# Nanobody design against the TrpR-like protein YerC/YecD

Target, YerC/YecD from Bacillota: MKKELHHSGSEAFYETVLKLKDADECRHFFEDICSAHELRTIEQRFQLLYLLTCGNSYSEIEAETGASSATISRASRQLNNSHCGIAGIIARSAK

Starting nanobody, numbered sequentially: QVKLQESGGGLVQPGESLTLSCAVSVRGFILYRMGWYRQAPGKQREMVASIIGTKLPNYLDSVKGRFTVSRDNTKNTVKLQMNSLKPEDTAIYYCNARNLFSYDREEYWGQGTQVTVSS

Co-folded model of the target and the binder:
Amino acid sequence: MKKELHHSGSEAFYETVLKLKDADECRHFFEDICSAHELRTIEQRFQLLYLLTCGNSYSEIEAETGASSATISRASRQLNNSHCGIAGIIARSAK
Amino acid sequence: QVKLQESGGGLVQPGESLTLSCAVSVRGFILYRMGWYRQAPGKQREMVASIIGTKLPNYLDSVKGRFTVSRDNTKNTVKLQMNSLKPEDTAIYYCNARNLFSYDREEYWGQGTQVTVSS
Repeated sequence: MKKELHHSGSEAFYETVLKLKDADECRHFFEDICSAHELRTIEQRFQLLYLLTCGNSYSEIEAETGASSATISRASRQLNNSHCGIAGIIARSAK
Repeated sequence: QVKLQESGGGLVQPGESLTLSCAVSVRGFILYRMGWYRQAPGKQREMVASIIGTKLPNYLDSVKGRFTVSRDNTKNTVKLQMNSLKPEDTAIYYCNARNLFSYDREEYWGQGTQVTVSS
């Protein structure tokens, strides 16, 4: 039976993330709690969302990242249907 | 490995316009934040404009509305359109590239191009 692990400690997790002081501390924190594979997957998903938000074409993203057109299309749908307006967060942070 | 070459500087009168161009020799151009910085004699280098992709420009407050940054991902070029130039805009203008996704935040600089607005 799969327990709802994503509910356990979730508030403490997000509250802790909000207290990370800079990019180096944030990187080390996620390196400590993720496998290398998990972290690469999250970073790659973020990269696609970032490049799409910046106005790059699918073909440019495909050429530079190696992601399939299906994967890029899925990321584009996620961008448009996100819970927190990820595009706005990226645009605000990209200064 | 990344090479940047600015062009388009010169001597102009107040109120005139110039277009600066930066030719960028790099693989993965879309992975870079491109920027224009300037340095006047005796002053520190300051960011004037930056652009990420084609949609995310940012500007120094004193140039907003007068300067426009753009990039062409097919030609690997970045341009700065400078309108309504003032003597205060006199400086050496530098093209800058910063990798968005490298852990070491590598930056690259051009040699600079002189812009002089007569007083």

All structures here are computed, as is every verdict on whether binding rises, falls or holds; nothing is measured.

## CDR1 and CDR2 around target Cys54

The first candidate changes binder Arg33 to Lys and Lys55 to Leu. Arg33 grazes target Lys95, while Lys55 lies against target Cys54 and Gly55. With these substitutions, the parent sequence is predicted to be roughly matched, and it stays. Lys33 hydrogen-bonds to the Lys95 backbone. Leu55 keeps a main-chain bond to Cys54, which needs no particular side chain.

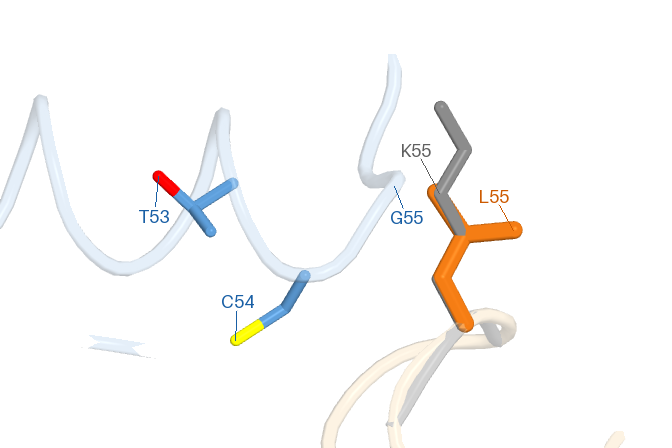
Binder Lys55 to Leu beside target Cys54 and Gly55, with the old side chain gray, the new one orange and target residues blue. The close-ups each come from a single predicted structure, whose polar contacts are dashed; the text goes by what most predictions agree on, which may be fewer bonds.

Next come binder Leu31 to Phe and Ile52 to Ala, at residues touching target Leu51 and target Cys54 and Ala94, respectively. The predicted consequence for complex formation is a gain, and this becomes the parent sequence. Phe31 reaches target Glu64 and Thr65 as well as Leu51. Ala52 keeps only Cys54, while binder Leu56 picks up target Thr53. The broader ring and a less crowded CDR2 may both contribute.

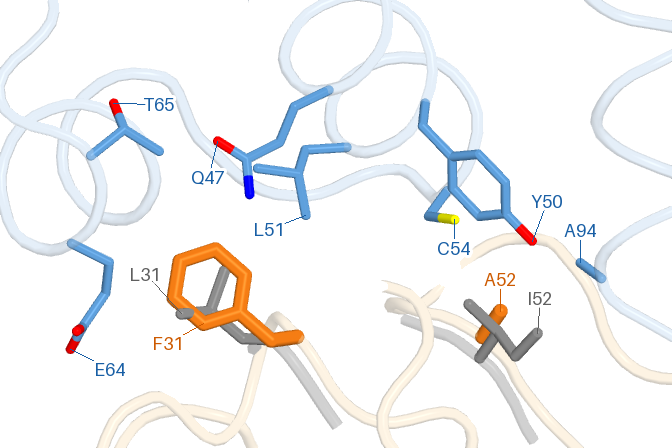
Leu31 to Phe and Ile52 to Ala near target Leu51, Cys54, Glu64 and Thr65.

Binder Leu56 to Asn and Asn58 to Glu follow. Leu56 covers target Thr53, Cys54 and Ala91; Asn58 meets target Lys95. The modelled complex is destabilized. The binder's new Asn56 retains only Ala91, and Glu58 forms no salt bridge with Lys95. A polar amide probably suits this largely nonpolar patch poorly.

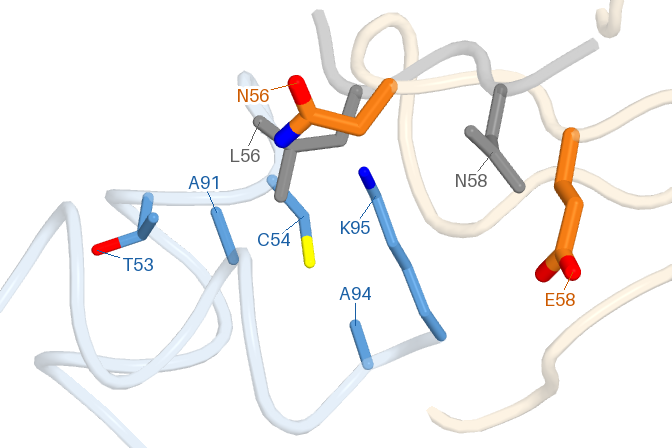
Leu56 to Asn and Asn58 to Glu near target Cys54, Ala91 and Lys95.

## The loops facing target Tyr50 and Leu51

This candidate takes binder Thr54 to Ile and Phe101 to Arg. Thr54 hydrogen-bonds to the backbone of target Cys54 and Gly55; Phe101 rests on target Gln47, Tyr50 and Leu51. The parent sequence is predicted to bind far better. No reliable pose emerges; losing a hydroxyl and putting charge on a hydrophobic surface are both plausible causes.

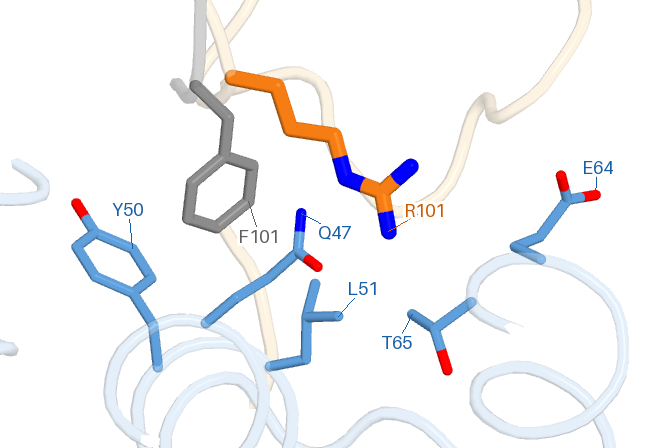
Phe101 to Arg, overlaid on the parent pose, near target Gln47, Tyr50 and Leu51.

Binder Phe31 to Glu and Phe101 to Leu replace two rings that share target Leu51. The predicted consequence is a large loss, with no dependable pose. Aromatic coverage disappears, and Glu31 would likely face the like charge of target Glu64.

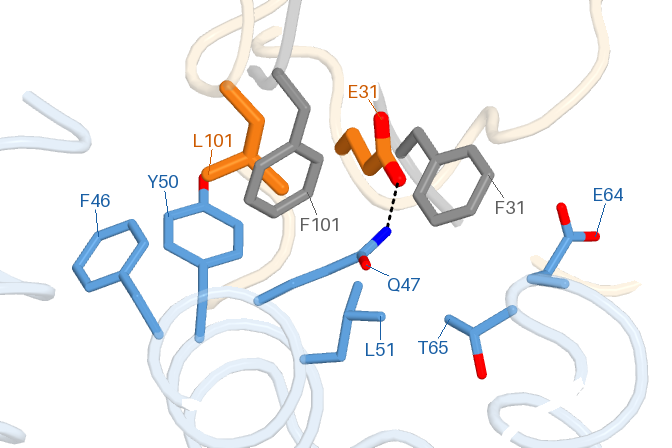
Phe31 to Glu and Phe101 to Leu near target Tyr50, Leu51 and Glu64.

The next candidate combines binder Gly28 to Thr, Ile30 to Met, Leu56 to Arg and Leu100 to Asn. On the target, Gly28 brushes Glu64; Ile30 spans Leu51, Asn56, Glu60, Ile61 and Glu64; Leu56 covers the Cys54 patch; and Leu100 touches Tyr50. The modelled complex is strongly destabilized and docks differently. Met30 only skims the target, Arg56 pairs with target Glu64, and Asn100 bonds to target backbone. These polar contacts apparently cannot replace the lost packing.

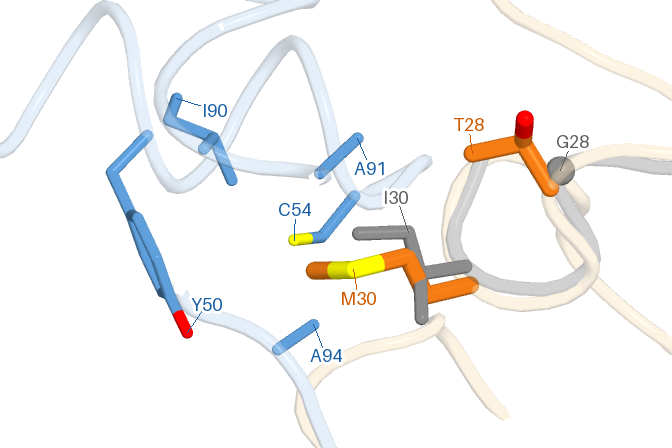
Ile30 to Met and Gly28 to Thr, with the parent overlaid on the new pose, near target Tyr50, Cys54 and Ala94.

## CDR2 and the interface rim

Binder Gly53 to Ala and Thr54 to Leu alter a glycine grazing target Cys54 and Asn56 and the hydrogen-bonding threonine beside it. The parent sequence is expected to remain the better binder. Ala53 meets Cys54, but Leu54 loses both hydrogen bonds and binder Ile30 leaves target Ile61. This turn seems to need a close, polar fit.

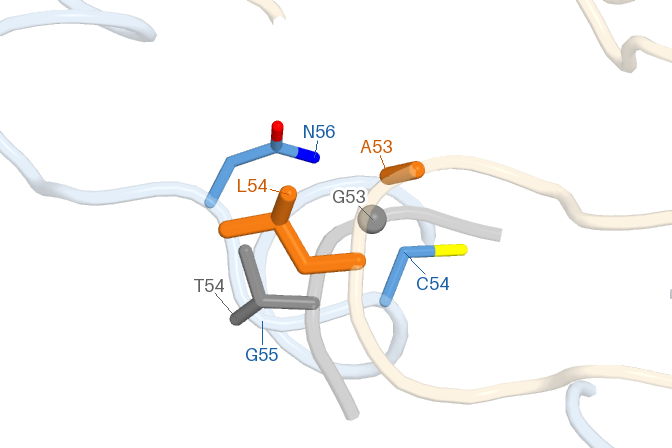
Gly53 to Ala and Thr54 to Leu near target Cys54, Gly55 and Asn56.

Binder Ala52 to Trp and Leu56 to Ile change two residues that touch target Cys54. The computed consequence is a loss. Ile56 preserves leucine's contacts, while Trp52 trades Cys54 for target Tyr50 and Ala94, including a backbone hydrogen bond. The contacts do not explain the loss, though the indole may crowd the site.

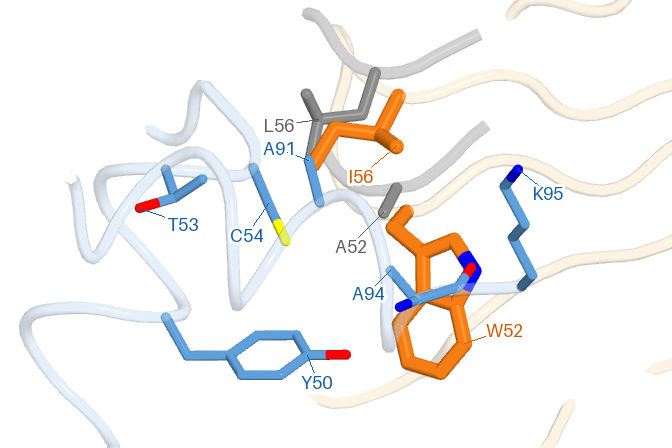
Ala52 to Trp and Leu56 to Ile near target Tyr50, Cys54 and Ala94.

Binder Asn58 to Ala and Tyr103 to Trp involve residues against target Lys95 and Arg27, respectively. The modelled complex is essentially unaffected, so the parent sequence stays. Both contacts persist, suggesting some latitude at the rim.

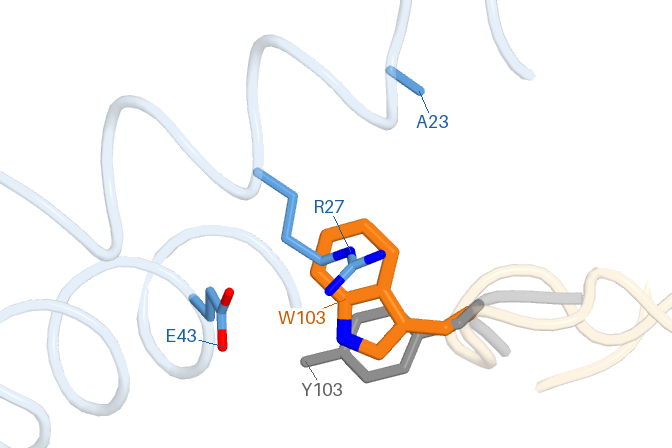
Tyr103 to Trp near target Arg27 and Glu43.

Binder Phe31 to Leu and Tyr103 to Val remove the rings on the target's Leu51 patch and Arg27. The parent sequence is predicted to bind better. Val103 still touches Arg27, but Leu31 misses target Glu64 and Thr65, and binder Thr54 loses its bond to target Gly55. Reduced coverage may loosen the neighbouring loop.

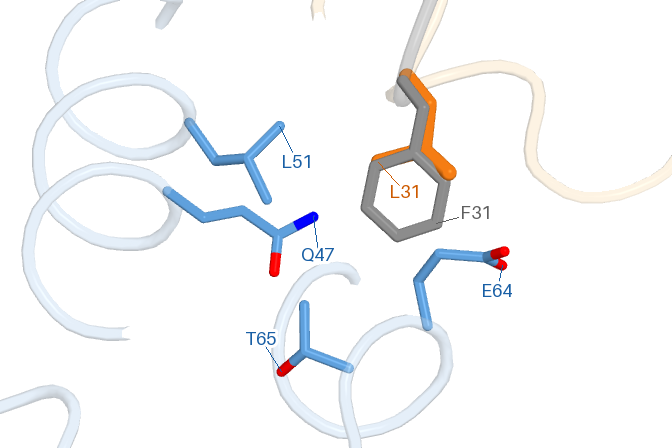
Phe31 to Leu near target Leu51, Glu64 and Thr65.

Binder Leu56 to Ile and Asn58 to Phe revisit the contacts with the target's Cys54 patch and Lys95. The predicted consequence is no real difference, and neither is kept. Ile56 adds target Ala94, and Phe58 still meets Lys95, so both sites appear to accept these hydrophobic shapes.

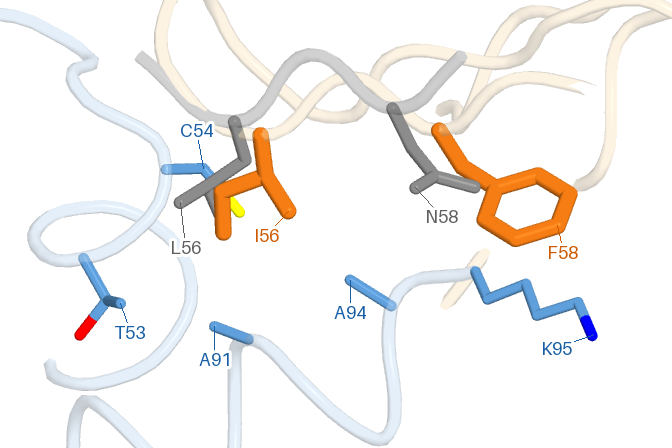
Leu56 to Ile and Asn58 to Phe near target Cys54, Ala94 and Lys95.

## The target's central helix and adjoining loop

This candidate carries binder Phe31 to Leu, Gly53 to Tyr, Asn58 to Ile and Phe101 to Tyr. The phenylalanines share target Leu51, Gly53 grazes target Cys54, and Asn58 meets target Lys95. The modelled complex is greatly destabilized, without a trustworthy pose. Tyr53 may be too bulky for the turn, though no substitution is isolated.

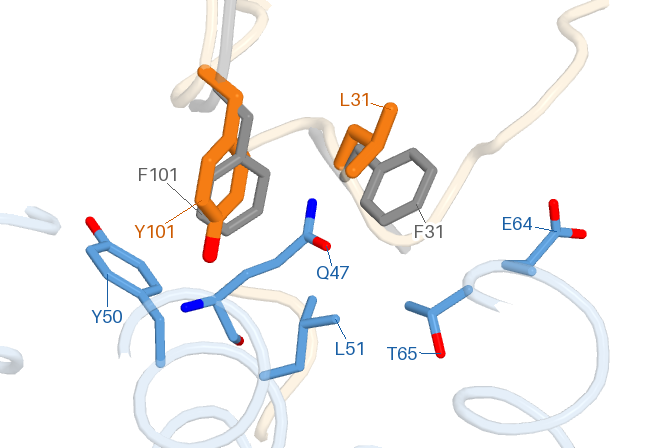
Phe101 to Tyr and Phe31 to Leu, overlaid on the parent pose, near target Tyr50 and Leu51.

Binder Phe31 to Met and Leu100 to Phe change residues on the target's Leu51 patch and Tyr50. The parent sequence is expected to stay ahead. Met31 exchanges target Thr65 for Gln47, Phe100 adds target Ala94, and binder Thr54 again loses its bond to target Gly55. A flexible chain at 31 may support the fit less well than a ring.

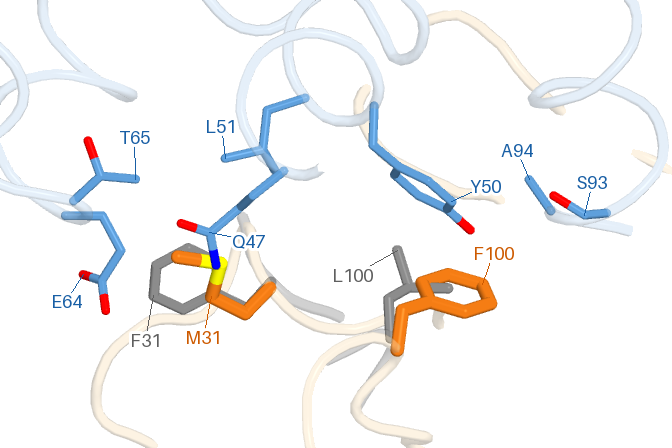
Phe31 to Met and Leu100 to Phe near target Tyr50, Leu51 and Ala94.

Next are binder Arg33 to Lys, Ala52 to Gly, Thr54 to Val and Leu56 to Arg. Arg33 skims target Ala94 and Lys95; the others engage target Cys54. The predicted consequence is a large loss. Lys33 bonds to the Ala94 backbone, but Val54 swaps hydrogen bonds for packing, and Gly52 and Arg56 scarcely reach the target. CDR2 has probably lost its anchoring.

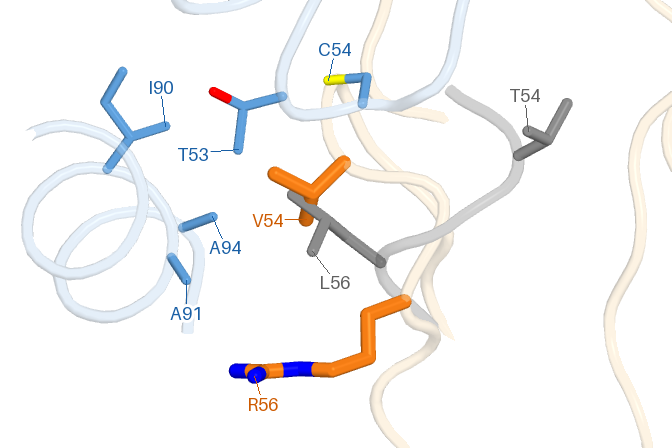
Thr54 to Val and Leu56 to Arg, with the parent overlaid on the new pose, near target Cys54, Ala91 and Ala94.

Binder Gly53 to Arg and Arg98 to Met replace the glycine beside target Cys54 and an arginine without a lasting target contact. The modelled complex is severely destabilized, and no convincing pose appears. Crowding at 53 is plausible, although Arg98 could support CDR3 internally.

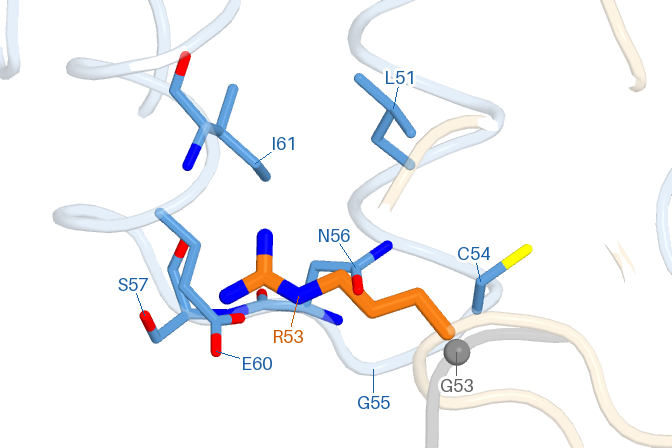
Gly53 to Arg, overlaid on the parent pose, near target Cys54, Asn56 and Glu60.

Binder Phe31 to Leu, Lys55 to Glu, Leu56 to Ile and Tyr103 to Arg affect contacts with target Leu51, Gly55, Cys54 and Arg27, respectively. The parent sequence is predicted to be much the better binder. The pose shifts: Arg103 forms salt bridges with target Glu31 and Glu43, Glu55 disengages, and binder Ile30 loses target Asn56, Glu60 and Ile61. The new charges may pull the loops out of register.

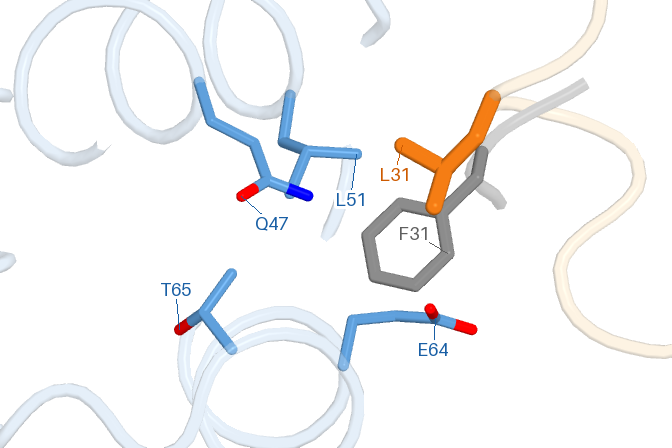
Phe31 to Leu near target Gln47, Leu51 and Glu64.

## CDR1 and CDR2 beside the target's C-terminus

Binder Leu56 to Ile comes with Pro57 to Met. Leu56 covers the target's Cys54 patch; Pro57 has no stable contact. The computed consequence is a gain, giving a new parent sequence. Ile56 exchanges target Thr53 for Ala94, and Met57 brushes target Lys95. Since Ile56 brought no gain in earlier combinations, replacing proline may help by relaxing the backbone.

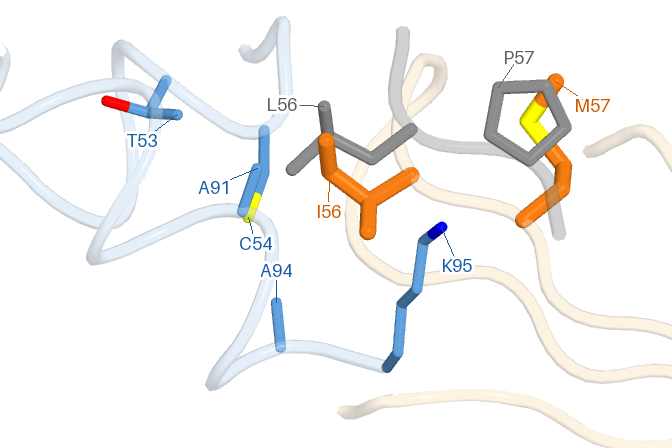
Leu56 to Ile and Pro57 to Met near target Cys54, Ala94 and Lys95.

Binder Arg33 to Lys and Lys55 to Leu return with Met34 to Ile and Leu100 to Val. Arg33 now bonds to the target Lys95 backbone, Lys55 lies on target Cys54 and Gly55, Leu100 touches target Tyr50, and Met34 makes no steady contact. The modelled complex is stabilized, and all four are carried forward. Lys33 bonds to the backbone of target Ala94 and Lys95, binder Arg105 gains a salt bridge with target Asp24, and the other substituted positions keep their contact patterns. The first pair was neutral earlier, so Ile34, Val100 or the changed background may matter.

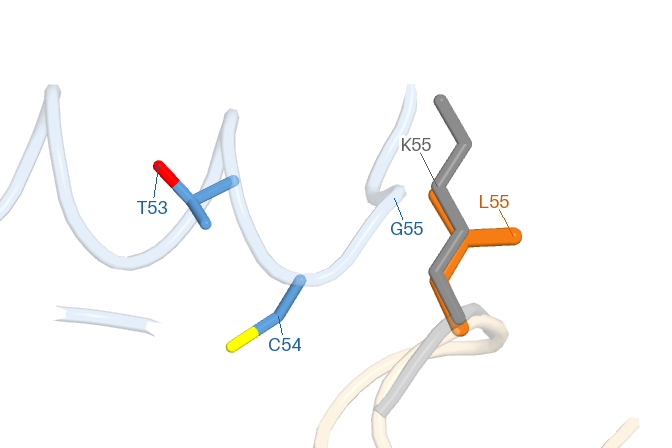
Lys55 to Leu near target Thr53, Cys54 and Gly55.

Binder Ile30 to Pro and Lys33 to Arg alter the broad contact around target Leu51 and Ile61 and the bonds to target Ala94 and Lys95. The parent sequence is predicted to remain the better binder. Pro30 keeps only target Glu64, and Arg33 loses both bonds. A new backbone bond from binder Gly28 to Glu64 apparently cannot compensate.

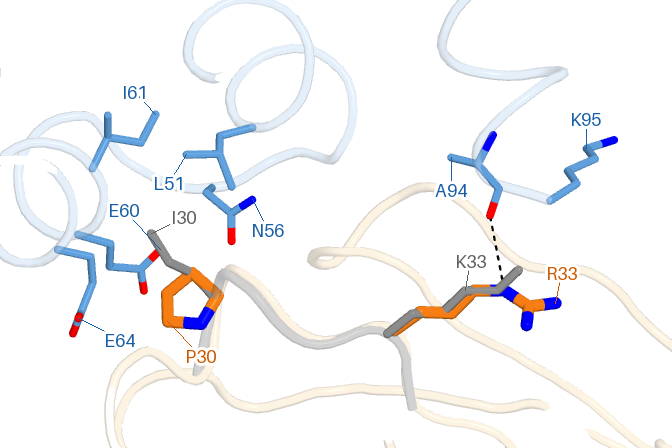
Ile30 to Pro and Lys33 to Arg near target Leu51, Glu64, Ala94 and Lys95.

## What the target wants

The best design has a confidently modelled interface and is predicted to bind far better than the start: QVKLQESGGGLVQPGESLTLSCAVSVRGFIFYKIGWYRQAPGKQREMVASIAGTLIMNYLDSVKGRFTVSRDNTKNTVKLQMNSLKPEDTAIYYCNARNVFSYDREEYWGQGTQVTVSS

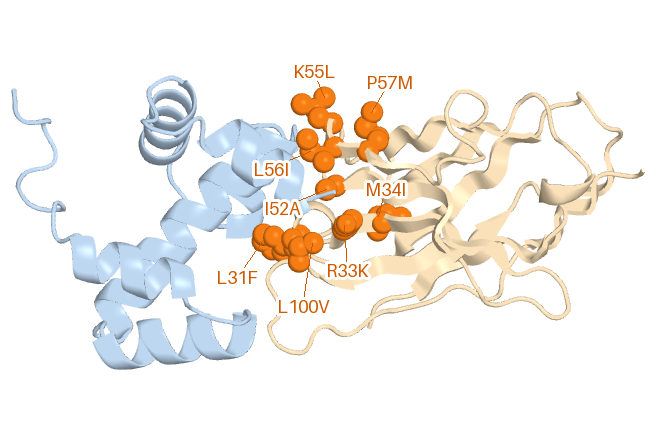
The final complex, with the target pale blue, the binder pale orange and side chains differing from the start as orange spheres.

The predictions favor hydrophobic coverage of target Tyr50, Leu51 and Ile61 by binder Ile30, Phe31 and Phe101, with a modest aliphatic residue at 100. In CDR2 they favor small residues at 52 and 53, Thr54 and the position 55 main chain bonding to the backbone around target Cys54, and Ile or Leu at 56 against target Ala91.

Polar contacts complete the rim: binder Lys33 to the target's C-terminal backbone, Asn73 to target Asn56 and Glu60, Tyr103 to target Glu43, and Arg105 to target Asp24. Binder position 58 appears permissive, and 103 accepts Trp.

The predictions disfavor replacing either central phenylalanine or Ile30, adding bulk at 52 or 53, removing the Thr54 hydroxyl, and putting polar or charged side chains at 56. Because every candidate combines substitutions, these preferences for individual positions remain inferences.